The target was hemagglutinin from Leptospira.

Target sequence: MKDDSNSTDKLLKEFVNGVATPSSSGSSDGNNSFYTVGGTISGMDGGKTITLANNLFEVSVFVFNGPFSFPFSYENHVTYAVSVTSQPVGQTCSLANQNGSIQGANVTSVIVLCN

Starting binder sequence: SLSIEEIAKELAKFFPYLSEEEIKKFLKRFSKSKDGKYISKSEFIKFFAELHKGELEEILEKAKNLIEAQIMIKKLNKRYAKAFLSVLRLFAAQ

Co-folded model of the target and the binder:
Amino acid sequence: MKDDSNSTDKLLKEFVNGVATPSSSGSSDGNNSFYTVGGTISGMDGGKTITLANNLFEVSVFVFNGPFSFPFSYENHVTYAVSVTSQPVGQTCSLANQNGSIQGANVTSVIVLCN
Amino acid sequence: SLSIEEIAKELAKFFPYLSEEEIKKFLKRFSKSKDGKYISKSEFIKFFAELHKGELEEILEKAKNLIEAQIMIKKLNKRYAKAFLSVLRLFAAQ
């Protein structure tokens, strides 16, 4: 059964529907209406990688400790949910602040702590 | 919804190694529109996330070491960030 793919499609549609009704007002600049999701990675051993997903569909690989960001940007109030889809070999990374909604700025508060 | 032709033309600006026809072919696989000419924002995001994931996997296979992988992933993510924003602005202009 492909129940996981159906759940992913529903999450994507809810995600986009929260963004898909922008009010077109004459004062909006447009350039700063979109925000990224990211945070900080700590404790990953050198030579290792971690795979993270935002809302299950936006996947990226990160190879160093420090600030990270997913490349896609989204409108205000869009929800995010970060998960680890592949741990660094021999390590376990945990998350804090991994869920929330965009509040008029890039999200930089997600914490990935590896040990 | 936007036409697949418009999105493919926009994306081709960011992906010199793909033709507009190749991009249209990939977009059509994600479109649920009746005539296969239009794609919704959610369908575009799913398409683009899958395209990005595929290129990430290729980098991890081909990179000779982690430093090269980091450089390639950083370039990939920068390109995808710019392209995604460009198309998302087209959707927002509806």

Every structure and every effect on binding described here came from computer prediction, and none was measured.

## Trial 1: position 82

Lysine 82 to arginine was tried in the binder's fourth helix. By the model's reckoning, the variant was a far weaker binder than the starting design, which remained the running best. Lys82 had no steady contact with the target, and the arginine variant could not be placed with confidence. The contacts did not explain why a swap that kept the positive charge cost so much.

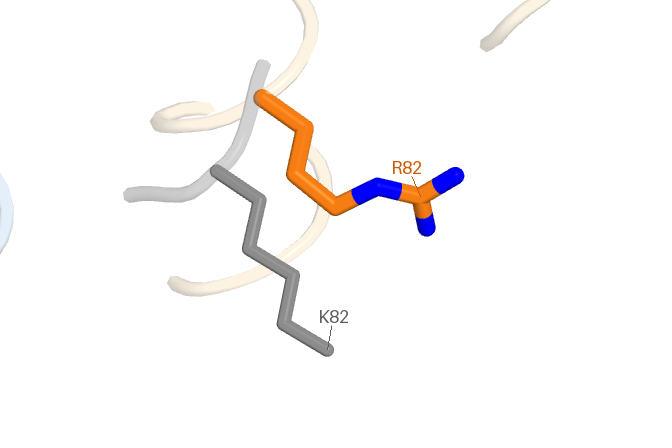
Lysine 82 to arginine, with the old side chain gray and the new one orange; target residues, blue in the close-ups, are too distant to be drawn here. Throughout, dashed lines are the polar contacts of just the one model drawn; some don't hold up in repeat predictions, and the text doesn't count them.

## Trial 2: positions 48, 73, 80 and 84

The mutations were phenylalanine 48 to alanine, isoleucine 73 to valine, tyrosine 80 to phenylalanine and phenylalanine 84 to valine. This form was predicted to grip the target far less tightly and was dropped. The binder's Phe48, Tyr80 and Phe84 had surrounded target Phe72, while its Ile73 lay against target Val61. No reliable pose emerged afterward. Stripping rings from that aromatic cluster was a plausible cause, though no mutation was isolated.

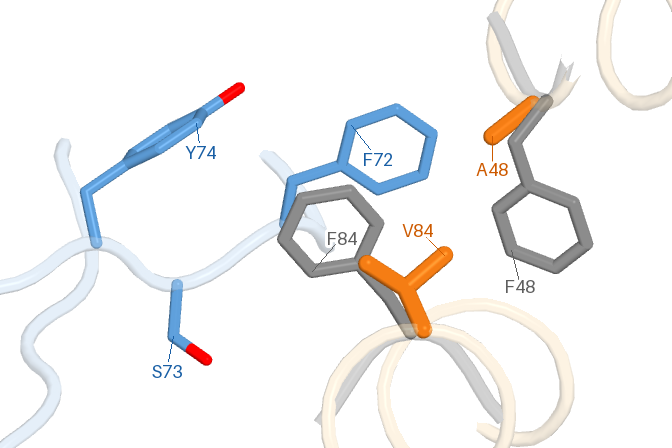
Phenylalanine 84 to valine and phenylalanine 48 to alanine, overlaid on the earlier pose near target Phe72, Ser73 and Tyr74.

## Trial 3: position 56

Leucine 56 to glutamine was made in the third helix. The variant's predicted affinity increased, and it became the running best. Leucine had rested against target Ser60 and Val61. Glutamine kept the Ser60 contact and hydrogen-bonded to the backbone of target Val59 and Val61. An exposed strand edge offers polar backbone groups that an amide can pair with and leucine cannot, which probably explained the gain. The pose also shifted, bringing binder His52 against target Pro71 and breaking the hydrogen bond from binder Asn77 to target Ser60.

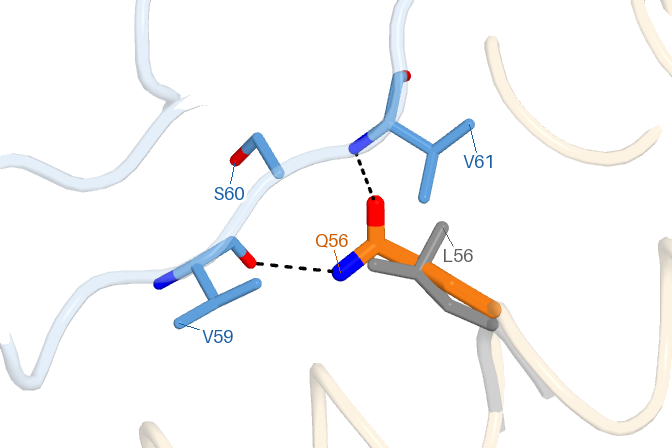
Leucine 56 to glutamine beside target Val59, Ser60 and Val61.

## Trial 4: position 52

With histidine 52 to tyrosine, the binder was modelled to associate about as readily as the running best, which stayed in place. Histidine had touched target Pro71. The larger tyrosine also reached target Phe72 and hydrogen-bonded to target Ser60, but the added contacts brought no clear benefit.

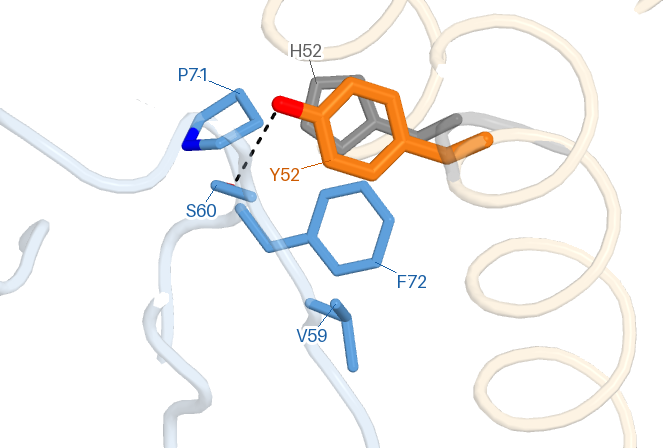
Histidine 52 to tyrosine among target Val59, Ser60, Pro71 and Phe72.

## Trial 5: positions 17, 55, 84 and 88

This trial combined tyrosine 17 to glutamate, glutamate 55 to aspartate, phenylalanine 84 to histidine and leucine 88 to glutamine. Computed affinity showed no real departure from the running best, and the set was not kept. Binder positions 17 and 55 made no steady contact either way. His84 held on to target Phe72 but lost Tyr74, Gln88 stayed on target Phe34, and both hydrogen-bonded to the backbone of target Ser73. The polar bonds may have offset weaker hydrophobic packing.

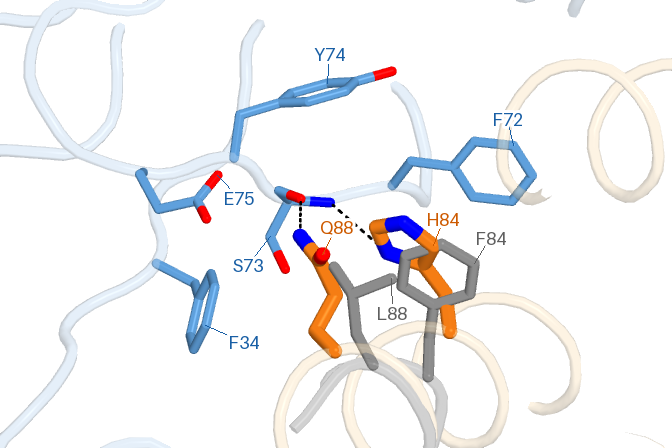
Phenylalanine 84 to histidine and leucine 88 to glutamine near target Phe34, Phe72, Ser73 and Tyr74.

## Trial 6: positions 45 and 82

Isoleucine 45 to asparagine was paired with lysine 82 to arginine. The model rated the variant a far weaker binder than the running best, so it was set aside. Asn45 lost isoleucine's hydrophobic contact with target Phe57, and Arg82 only grazed target Ser24. Because Arg82 alone had caused a large predicted loss, the drop could not be pinned on Asn45.

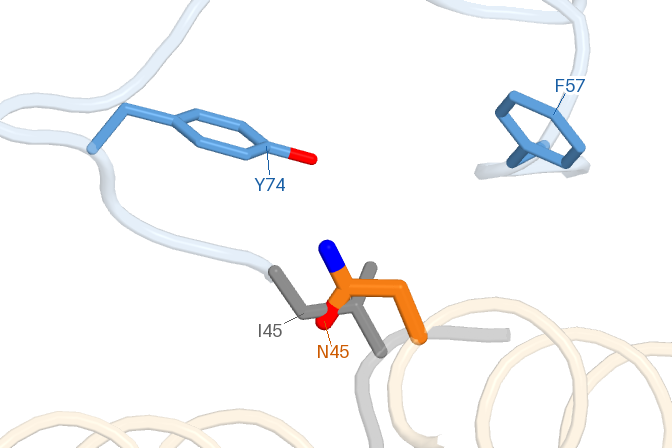
Isoleucine 45 to asparagine near target Phe57 and Tyr74.

## Trial 7: positions 49, 53, 62 and 84

The mutations were alanine 49 to glycine, lysine 53 to tyrosine, lysine 62 to glutamate and phenylalanine 84 to histidine. This form was expected to grip less tightly and was dropped. Ala49 had nestled against target Phe57 and Phe72, which glycine hardly reached. Tyr53 kept lysine's contact with target Val59, Glu62 brushed target Val16 and Asn17, and His84 behaved as in trial 5. Glycine was a reasonable suspect, since it removes a methyl group and tends to loosen helices.

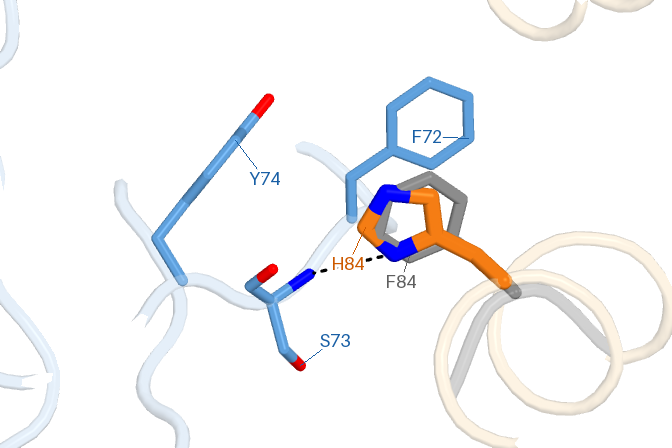
Phenylalanine 84 to histidine beside target Phe72, Ser73 and Tyr74.

## Trial 8: positions 70 and 88

Glutamine 70 to asparagine and leucine 88 to methionine were made together in the fourth helix. Predicted affinity increased, and both passed into the new running best. Gln70 had touched target Val63, whereas the shorter asparagine met both Val63 and Phe64 in a shifted pose. Met88 lay against target Phe34 as leucine had, and its flexible side chain may have suited the ring better. Either mutation could have supplied the gain.

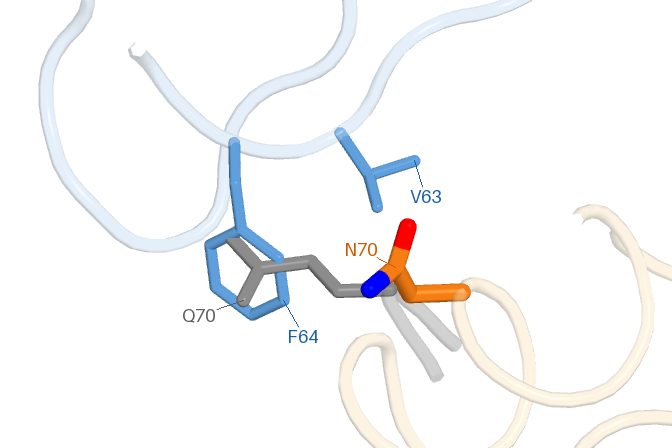
Glutamine 70 to asparagine beside target Val63 and Phe64.

## Trial 9: positions 49 and 80

With alanine 49 to phenylalanine and tyrosine 80 to tryptophan, the binder was modelled to associate far less readily, and the running best stood. Phe49 added target Glu58 and Tyr74 to alanine's partners, while Trp80 stayed on target Phe72. Binder His52 moved from target Pro71 to Phe72. The extra bulk around Phe72 may have pushed the helices out of a snug fit.

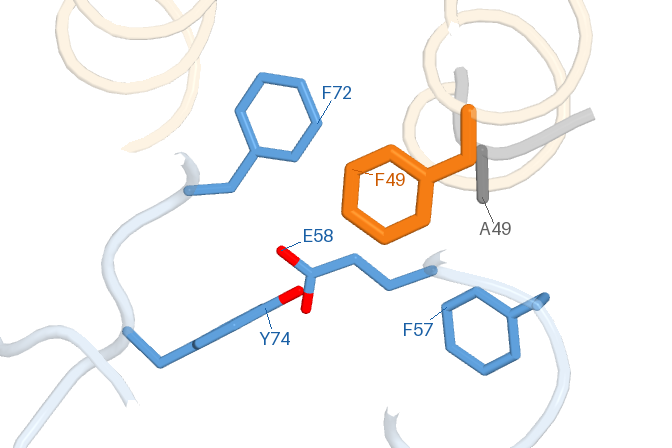
Alanine 49 to phenylalanine among target Phe57, Glu58, Phe72 and Tyr74.

## Trial 10: positions 79 and 89

Arginine 79 to threonine came with arginine 89 to glutamine. Computed affinity stayed level with the running best, and neither was kept. Thr79 gave up a faint contact with target Phe15, and Gln89 lay against target Phe34 as arginine had. Neither positive charge appeared essential.

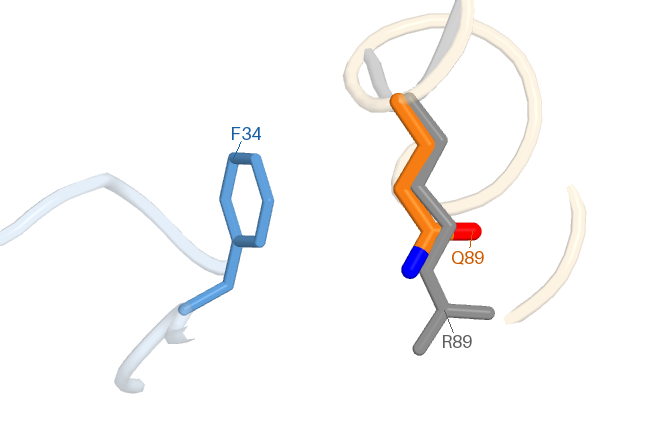
Arginine 89 to glutamine beside target Phe34.

## Trial 11: positions 15, 78, 84 and 89

The binder received phenylalanine 15 to leucine, lysine 78 to valine, phenylalanine 84 to isoleucine and arginine 89 to glutamine. By the model's reckoning it was weaker than the running best, and it was dropped. The pose was different. The binder's loop residue 15 lost the target's Phe15, Ile84 kept target Phe72 but traded Tyr74 for Val19, and Gln89 left target Phe34. Position 78 still had no steady contact. Gln89 had been tolerated in trial 10, so the lost rings were likelier causes.

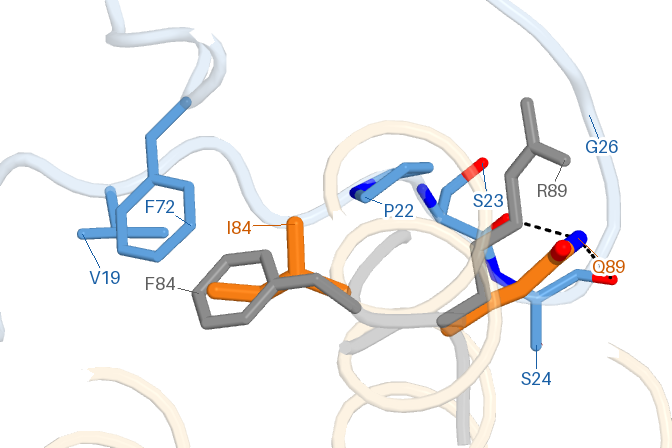
Arginine 89 to glutamine and phenylalanine 84 to isoleucine near target Val19, Pro22, Ser23, Ser24 and Phe72.

## Trial 12: positions 52, 63, 67 and 73

The mutations were histidine 52 to tyrosine, alanine 63 to serine, isoleucine 67 to tyrosine and isoleucine 73 to leucine. This form was predicted to grip more tightly and became the running best with all four. Tyr52 again hydrogen-bonded to target Ser60 and spanned Pro71 and Phe72. Binder Ser63 and Tyr67 had no steady contacts, and Leu73 only skimmed target Val61 and Val63. The shifted pose brought binder Ser42 against target Val16. Tyr52 alone had made little difference in trial 4, so the gain may have come from its companions or from the combination.

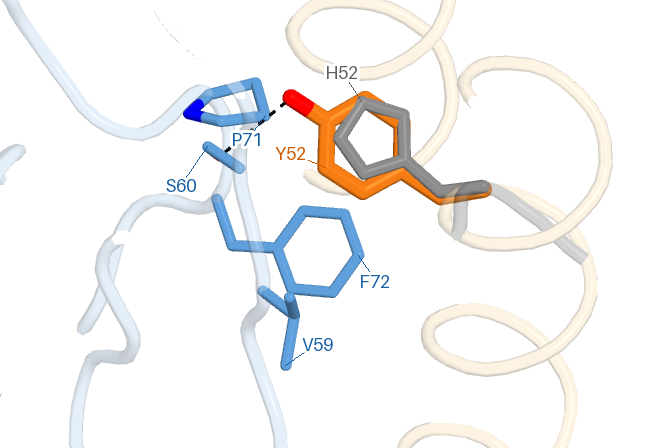
Histidine 52 to tyrosine beside target Val59, Ser60, Pro71 and Phe72.

## Trial 13: position 56

Glutamine 56 to leucine restored the starting residue. Predicted affinity fell sharply, and glutamine was retained. Leucine could not reproduce the hydrogen bonds to the backbone of target Val59 and Val61, and the binder had no dependable pose. Together with trial 3, this suggested that the amide anchored the binder to the strand.

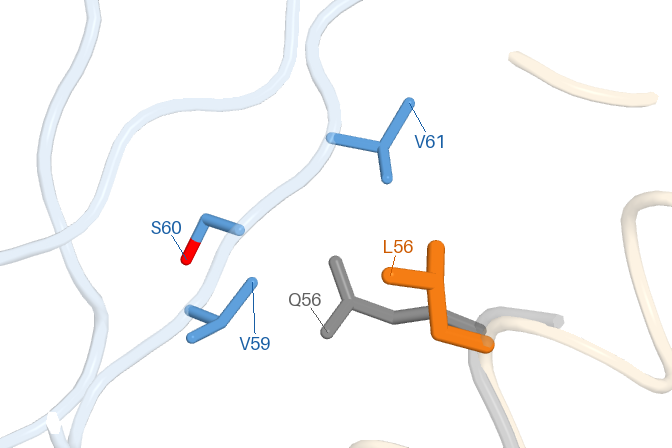
Glutamine 56 to leucine, overlaid on the earlier pose beside target Val59, Ser60 and Val61.

## Trial 14: positions 52 and 56

With tyrosine 52 to aspartate and glutamine 56 to isoleucine, the binder was modelled to associate far less readily, and the running best stood. Its placement became uncertain. Isoleucine, like leucine, has no side-chain group to bond with the target strand, and aspartate replaced the ring against target Pro71 and Phe72 with a charge. Losing Gln56 may have been enough by itself.

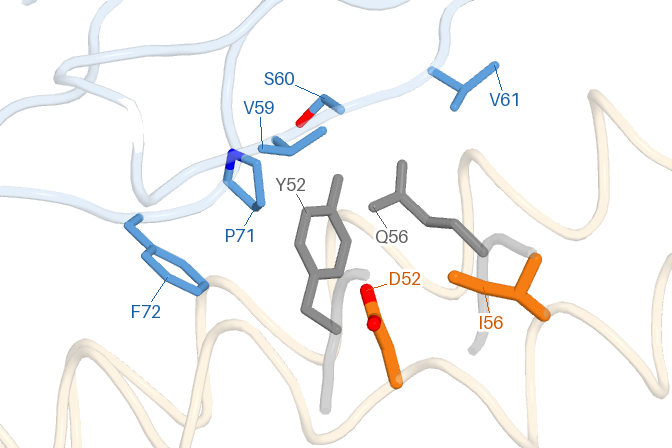
Tyrosine 52 to aspartate and glutamine 56 to isoleucine, overlaid on the earlier pose near target Val59, Ser60, Val61, Pro71 and Phe72.

## Trial 15: position 48

Phenylalanine 48 to tyrosine was tried alone. Computed affinity declined from the running best, so phenylalanine stayed. Tyr48 still met target Phe72, but the pose shifted and binder Tyr80 lost that ring. The added hydroxyl probably fitted poorly in the tight aromatic cluster.

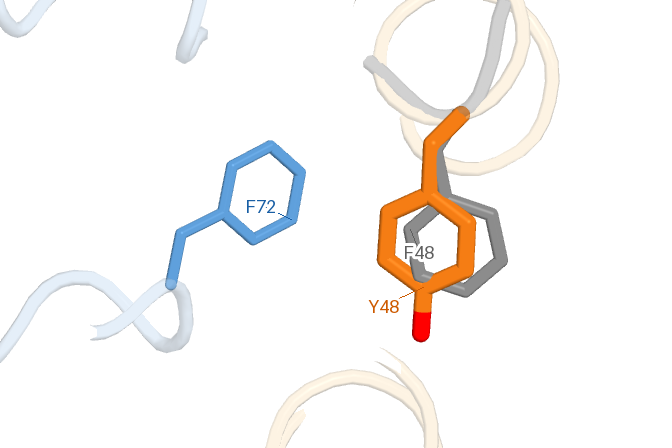
Phenylalanine 48 to tyrosine beside target Phe72.

## Trial 16: positions 46, 49, 85 and 89

This trial combined lysine 46 to glutamine, alanine 49 to glycine, leucine 85 to valine and arginine 89 to lysine. The model rated the variant a weaker binder than the running best, and it was dropped. Gln46 lost target Leu12, Gly49 drew away from target Phe57 and Phe72, and Val85 and Lys89 scarcely reached target Phe34. Each side chain had become smaller, so the cost may have been spread across several patches.

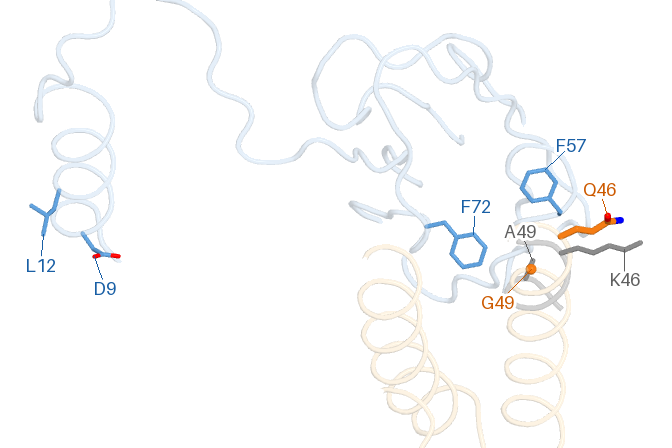
Lysine 46 to glutamine and alanine 49 to glycine near target Asp9, Leu12, Phe57 and Phe72.

## Trial 17: position 41

Lysine 41 to arginine was made in the third helix. This form was expected to grip about as tightly as the running best and was not adopted. Lysine had leaned on target Val16, while arginine formed a salt bridge with target Glu75 instead. The exchange was apparently an even one.

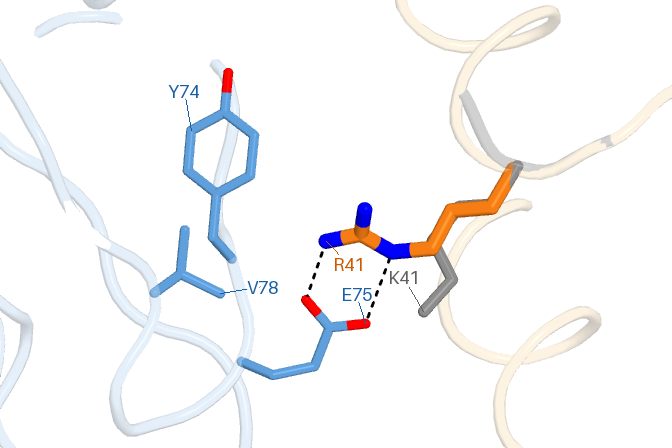
Lysine 41 to arginine near target Tyr74, Glu75 and Val78.

## The final design

The best design overall came from trial 12 and carried the mutations of trials 3, 8 and 12. It had a confidently modelled interface and was predicted to bind far better than the starting design.

Final binder sequence: SLSIEEIAKELAKFFPYLSEEEIKKFLKRFSKSKDGKYISKSEFIKFFAELYKGEQEEILEKSKNLYEANIMLKKLNKRYAKAFLSVMRLFAAQ

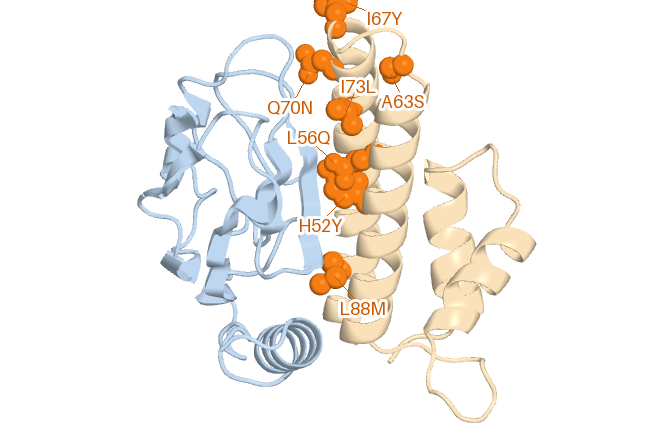
The whole final complex, with the target pale blue, the binder pale orange and the side chains that differ from the start as orange spheres.

The predictions most clearly favored glutamine at binder position 56, bonding to the backbone of target Val59 and Val61. Around target Phe72 they favored a close-fitting cluster of binder Phe48, Tyr52, Tyr80 and Phe84, with a small alanine at 49 that also met target Phe57. Histidine was tolerated at 52 and, in one combination, at 84. Target Phe34 was covered by side chains with good reach, the binder's Leu85, Met88 and Arg89, while binder Asn70 sat against target Val63 and Phe64. Support for Asn70 and Met88 came only as a pair.

The predictions disfavored leucine or isoleucine at 56, tyrosine at 48 and, for unexplained reasons, arginine at 82. They also went against combinations that shrank or enlarged the side chains around target Phe72, including all those with glycine or phenylalanine at 49.